# Nanobody Side Chains at the Surface of a YARHG Domain-Containing Protein

The target is a YARHG domain-containing protein from Hyphomicrobiales.

Target sequence: MKTGRFIALAGALLTFSSAAYADCYEVFGCTERDRFNFEQLANGPNCEFLYMMRNRIYQQHQYCFKTARAIATLGNDNCRFNDVNQVPLSGVERANAATILQVEHAKGCPE

Starting nanobody, numbered sequentially along the chain: QVQLQESGGGLVQAGGSLRLSCTASGRTSSTYSMGWFRQAPGKDREFVAAIVLRFGITDNAGSVKGRFTISRDNAKNTVYLQMNSLKPEDTAVYYCAAARSNFAFLKRGFNYWGQGTQVTVSS

Predicted complex (target, then binder):
């Protein structure tokens, strides 16, 4: 079995498609590359998962969370940026964070 | 490469409680989430609860919300299902499941399954 199950070869690409970029979700895509779809987000994850998805975008850029909820959910280990305005989000990442937040609001998720 | 072993099932009176455990062994470091499903005779398997191991985020099926609580002990590679206020309709085989991918909260993508443990709630 040639290890194949694991990589199927193409999987040698453990290289970078996912690991070199932001979080990638099977249905939604990668946060820094793919624009997330509102309806797919609204029909899948619960509020706490959406909260984690959105804040992971900031955590990947080493943002130091200020709210107790974010710290309890994600932690602040090895963070670098205390000012949210200094976090270097791409345009796609900003759009995805905004879309996730819009879904949180539409679902009535806690703040 | 992950093996799952459930325990804690049994017979209990309606209104009672049980705690199920599921211990993972093998290559557990790549496991993103674990969860519980159940299957009653003649019915399809249904989602009960899941937890994201790294962040502790949980989800519960509506039918068990407020009564069942999933939790984890990462040091023991174990998740628990605390089942309170049990009803006869909770009677089923309960399966532990584990997922390597981060879409498991869509109630799919579970790659590894235990053999199940019977829970019977008598009236």
């Amino acid at each position: 079995m040639k290890t194949g199950r694991f990589i199927a070869l193409a999987g040698a690409l453990l290289t970078f498609s996912s690991a070199a970029y932001a979080d990638c979700y099977e249905v939604f895509g990668c946060t820094e590359r793919d624009r997330f779809n509102f309806e797919q987000l609204a029909n899948g994850p619960n509020c706490e998962f959406l909260y984690m998805m959105r804040n992971r975008i900031y955590q990947q850029h080493q943002y130091c969370f200020k709210t107790a909820r974010a710290i309890a959910t994600l932690g602040n280990d090895n963070c670098r940026f205390n000012d949210v305005n200094q976090v270097p989000l791409s345009g796609v990442e900003r759009a995805n964070a905004a879309t996730i937040l819009q879904v949180e609001h539409a679902k009535g998720c806690p703040e | 490469q992950v093996q799952l072993q459930e325990s804690g099932g049994g017979l209990v009176q309606a209104g009672g409680s049980l705690r199920l455990s599921c211990t993972a062994s093998g290559r557990t470091s790549s496991t993103y989430s674990m969860g519980w499903f159940r299957q009653a005779p003649g019915k399809d398997r249904e989602f009960v609860a899941a937890i994201v191991l790294r962040f502790g985020i949980t989800d519960n099926a509506g039918s068990v919300k407020g009564r069942f609580t999933i939790s984890r002990d990462n040091a023991k590679n174990t998740v628990y299902l605390q089942m309170n206020s049990l009803k006869p309709e909770d009677t089923a085989v309960y399966y532990c499941a584990a997922a390597r991918s981060n879409f498991a909260f869509l109630k799919r993508g579970f790659n590894y399954w235990g053999q199940g443990t019977q829970v019977t709630v008598s009236s």

All structures and outcomes here are computed, with each verdict resting on a predicted interface rather than an experiment.

## CDR3 beside the target's C24 and Y25

The first mutant, N102→A in the binder's CDR3, ranks worse than the starting design, which serves as the baseline. Asparagine hydrogen-bonds to the backbone of target C24 and rests against target Y25. Alanine keeps the Y25 contact but has no amide, so the missing bond probably accounts for the cost.

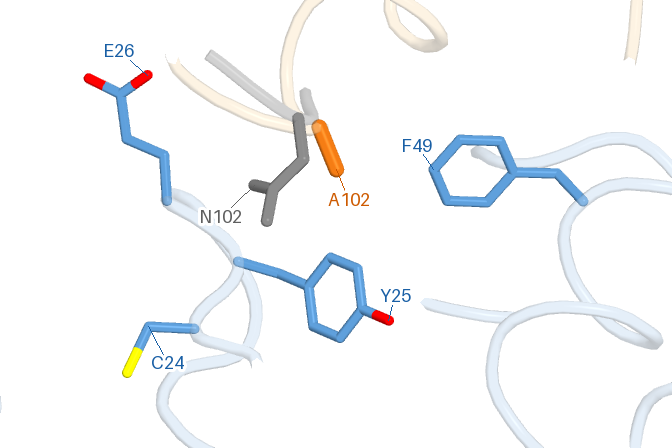
N102→A beside target C24, Y25, E26 and F49, with the old side chain gray, the new one orange and target residues blue. Here and below, any dashes link polar atoms that lie close in one sampled model; the description keeps to bonds found in a majority of the models.

N102→L is predicted to impair binding severely, and no reliable pose emerges. Leucine resembles asparagine in shape but is bulkier and nonpolar, which may be hard to accommodate against polar backbone atoms.

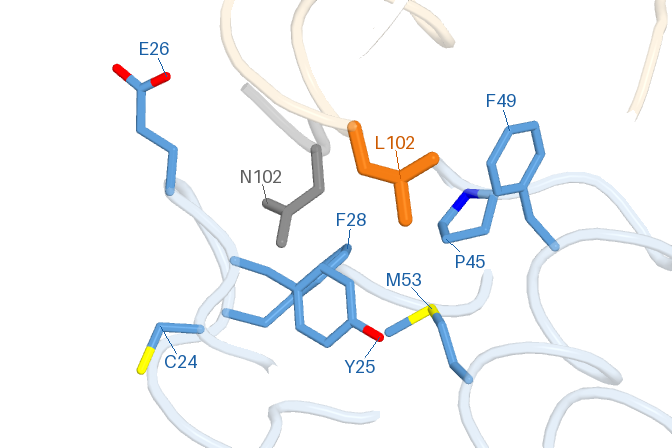
N102→L among target residues including C24, Y25, E26 and F28.

N102→Q also ranks far worse and leaves the pose uncertain. Glutamine retains the amide but carries it one carbon further out. Together, these mutants suggest that the site needs both a polar group and a short reach, and the baseline keeps N102.

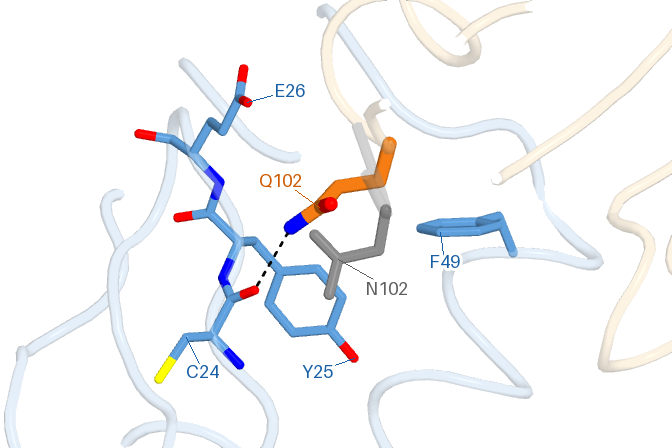
N102→Q with target C24, Y25, E26 and F49.

## CDR2 at the helices and CDR3 at the target's E26

In CDR2, F55→Y is predicted to improve binding and enters the baseline. Phenylalanine lies against the target's helical residues M52, R56 and L74, while tyrosine retains M52 and L74. CDR3 also resettles: binder A104 gains target F28 and F49, binder F105 trades target F49 for V27, and binder L106 leaves target V27 and G44. No hydrogen bond appears for the new hydroxyl, so the source of the gain is unclear.

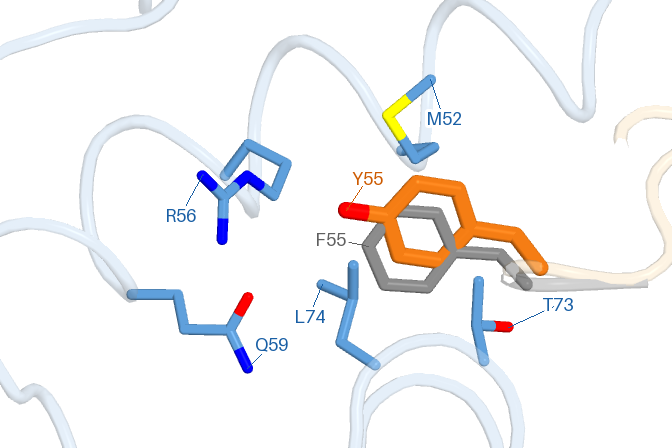
F55→Y near target M52, R56, T73 and L74.

With S101→T, the design ranks far worse. Serine lies against target E26 and hydrogen-bonds to it, whereas threonine only grazes it. Binder A104 also loses target F49, and binder F105 loses target F28. The added methyl group plausibly keeps the hydroxyl from approaching the glutamate.

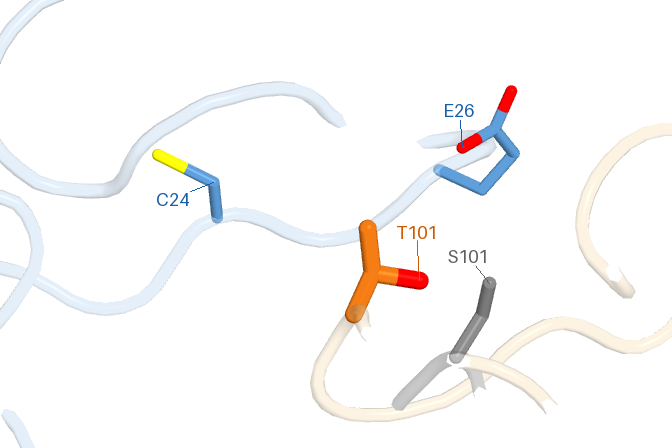
S101→T beside target C24 and E26.

Y55→G is predicted to diminish binding sharply, yielding no dependable pose. Glycine removes the ring that covers target M52 and L74 and makes the loop more flexible. Either effect could contribute, although phenylalanine and tyrosine both faring better points to the value of a large hydrophobic surface.

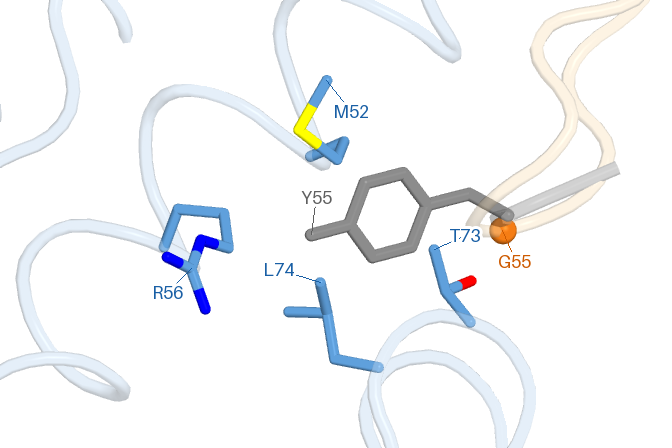
Y55→G laid onto the baseline's pose, with target M52, R56, T73 and L74.

The change F103→L is predicted to boost binding, and the baseline now carries it alongside Y55. Phenylalanine touches target E26 and V27, but leucine touches only E26. Binder N102 gains a hydrogen bond to the target's E26 backbone, and binder F105 moves from target V27 to P45 and F49, while binder A104 gives up target F28 and F49. The smaller side chain may let its neighbours seat more favorably.

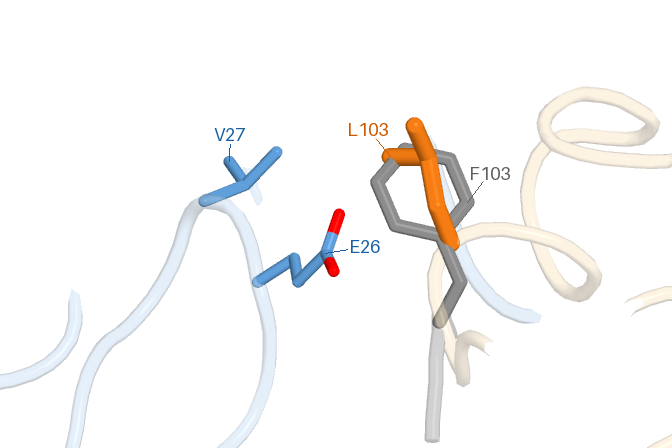
F103→L with target E26 and V27.

Its isomer fares differently: L103→I ranks worse. Isoleucine merely brushes target E26 and F49, and the bond from binder N102 to the target's E26 backbone becomes one between the two backbones. Binder F105 and L106 lose target P45 and G44 respectively, though binder A104 regains target F28. Branching close to the main chain probably suits this loop less well.

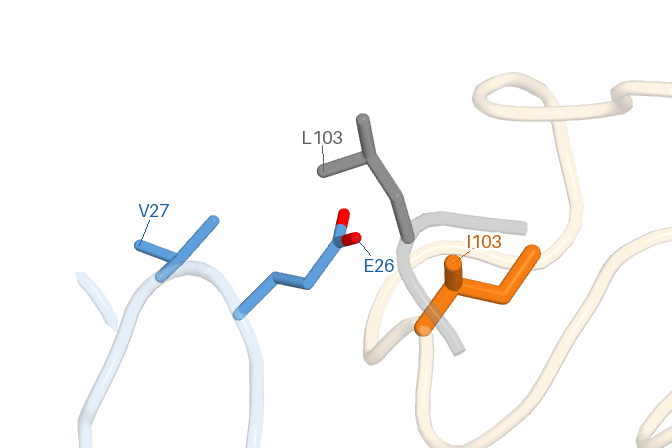
L103→I with target E26 and V27.

## CDR2 around the target's N46

D59→E is predicted to impair binding greatly, despite preserving the charge. Both acids make only glancing contact with target N46. In the mutant, binder R54 lies near target R56, a potentially repulsive pairing. The starting design has that pairing too, and the contacts do not clearly explain so large a loss.

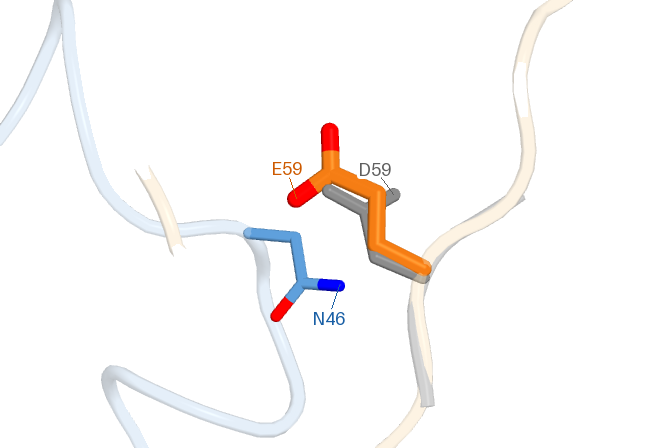
D59→E beside target N46.

G56→S leaves the ranking essentially unchanged. Neither residue makes lasting contact with the target, so this binder position appears to tolerate a small side chain without profiting from it. The baseline retains glycine.

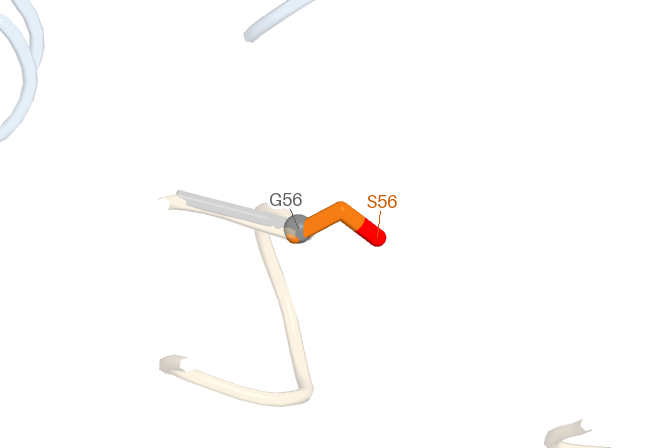
G56→S, with no target residue near enough to be drawn.

## The target's F49 and the flanking loops

In CDR1, Y32→N ranks far worse. Tyrosine rests on target F49, whereas asparagine finds no stable partner and the pose shifts. Binder I57 also loses target F49, binder L103 replaces N102 at target C24 and Y25, and binder R54 approaches target R56. The ring may therefore help position the whole nanobody.

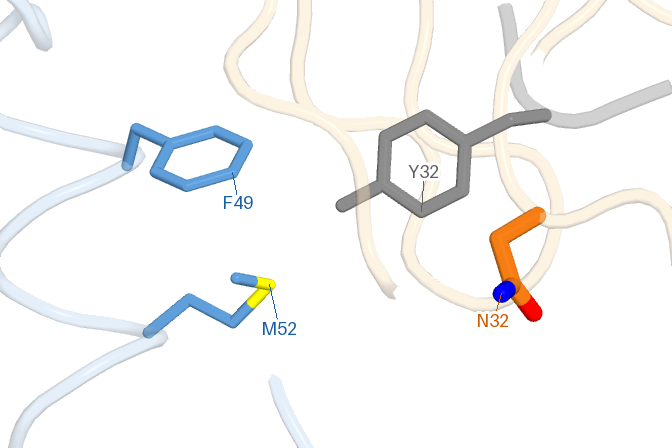
Y32→N near target F49 and M52.

Y32→F is predicted to diminish binding, though less drastically. Phenylalanine still packs against target F49 and differs only in lacking the hydroxyl. That group seems to matter, but the contacts do not reveal why.

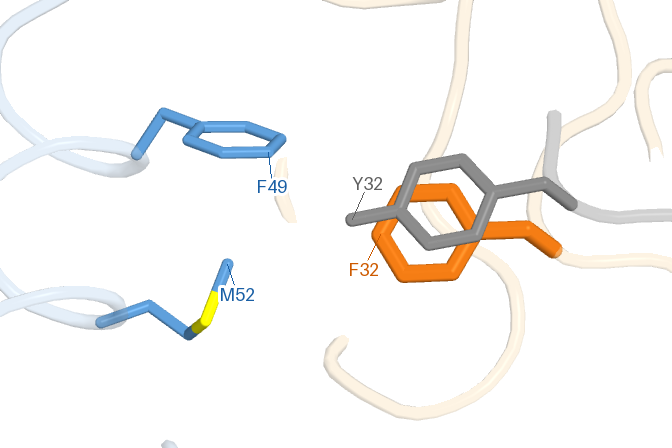
Y32→F near target F49 and M52.

For Y32→V, binding is predicted to be greatly impaired. Valine loses the contact with target F49, and binder R54 again comes close to target R56. Hydrophobicity alone appears insufficient when the side chain is this short.

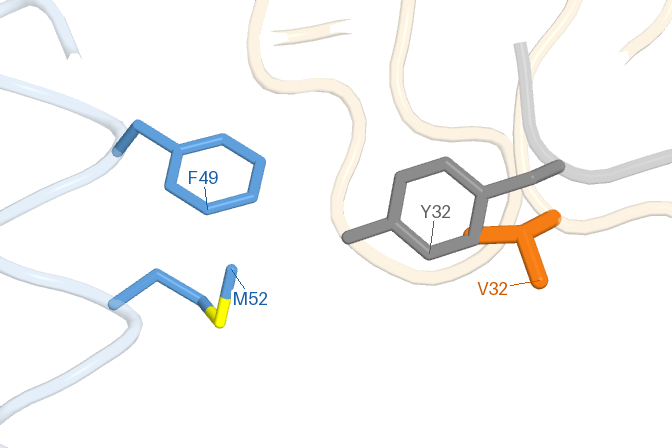
Y32→V near target F49 and M52.

Back in CDR3, L106→T ranks worse. Leucine lies over target G44, whose lack of a side chain leaves the backbone open to close packing. Threonine, shorter and more polar, makes no persistent contact and presumably cannot span the gap.

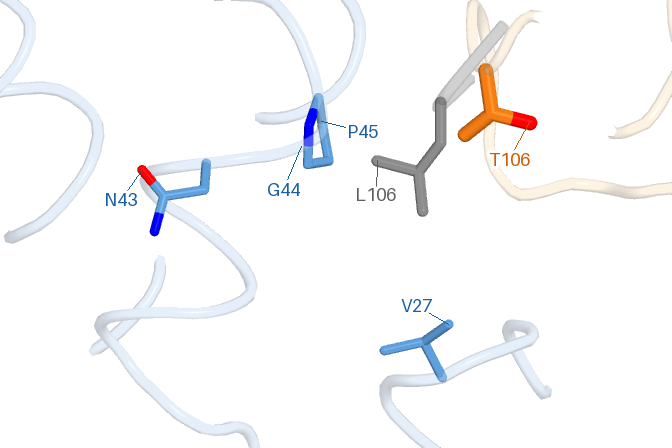
L106→T with target V27, N43, G44 and P45.

Y32→K is predicted to impair binding, but less than asparagine or valine. Lysine holds no steady contact with the target. Binder F105 moves from target F49 to G44, which binder L106 vacates, and binder N102 loses its bond to the target's E26 backbone. Since lysine also misses F49, that contact alone cannot explain the differing penalties at position 32.

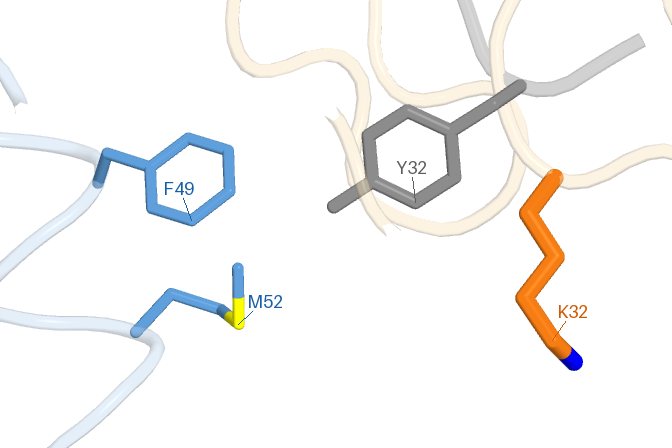
Y32→K near target F49 and M52.

D59→G ranks far worse and gives no trustworthy pose, although aspartate scarcely meets target N46. Because both lengthening and removing this side chain are costly, it may support the binder's own conformation, a role that the interface contacts cannot confirm.

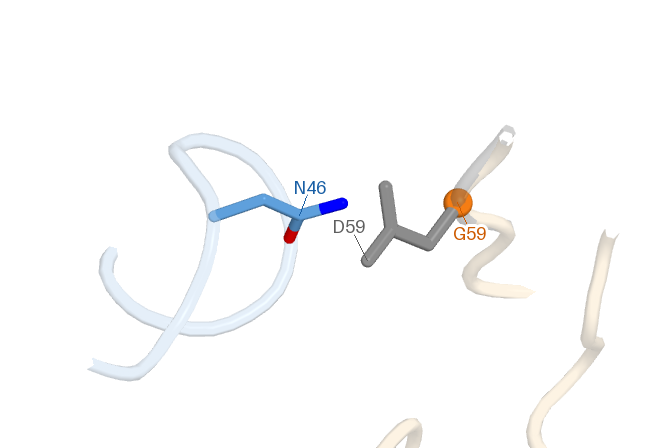
D59→G laid onto the baseline's pose, beside target N46.

## The interface as a whole

The best design is the baseline carrying F55→Y/F103→L. It ranks better than the start and has a confidently predicted interface, in which binder Y55 touches target R56 as well as M52 and L74.

Final sequence: QVQLQESGGGLVQAGGSLRLSCTASGRTSSTYSMGWFRQAPGKDREFVAAIVLRYGITDNAGSVKGRFTISRDNAKNTVYLQMNSLKPEDTAVYYCAAARSNLAFLKRGFNYWGQGTQVTVSS

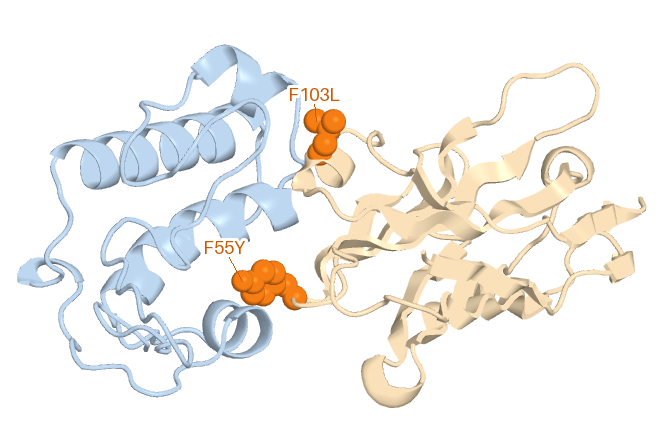
The final complex, with the target pale blue, the binder pale orange and the side chains that differ from the start as orange spheres.

On the target's helices, the predictions favor broad hydrophobic cover. Binder Y32, V52, I57 and F105 surround target F49, and tyrosine is the best residue tried at 32. An aromatic ring at binder position 55, preferably tyrosine, covers target M52 and L74.

Along the target's loops, they favor short polar side chains: binder S101 for the E26 hydrogen bond, and binder N102 for the backbone of C24 and E26. Leucine is preferred at binder 103, against target E26, and at 106, over target G44. Near target N46, the backbone of binder T58 supplies a hydrogen bond, though that position is untested, and aspartate is favored at binder 59.

The predictions argue against β-branched replacements at binder positions 32, 101, 103 and 106, glycine at 55 or 59, and lengthening N102 or D59. Bringing binder R54 close to target R56 may also be worth avoiding, although no mutant isolates that effect.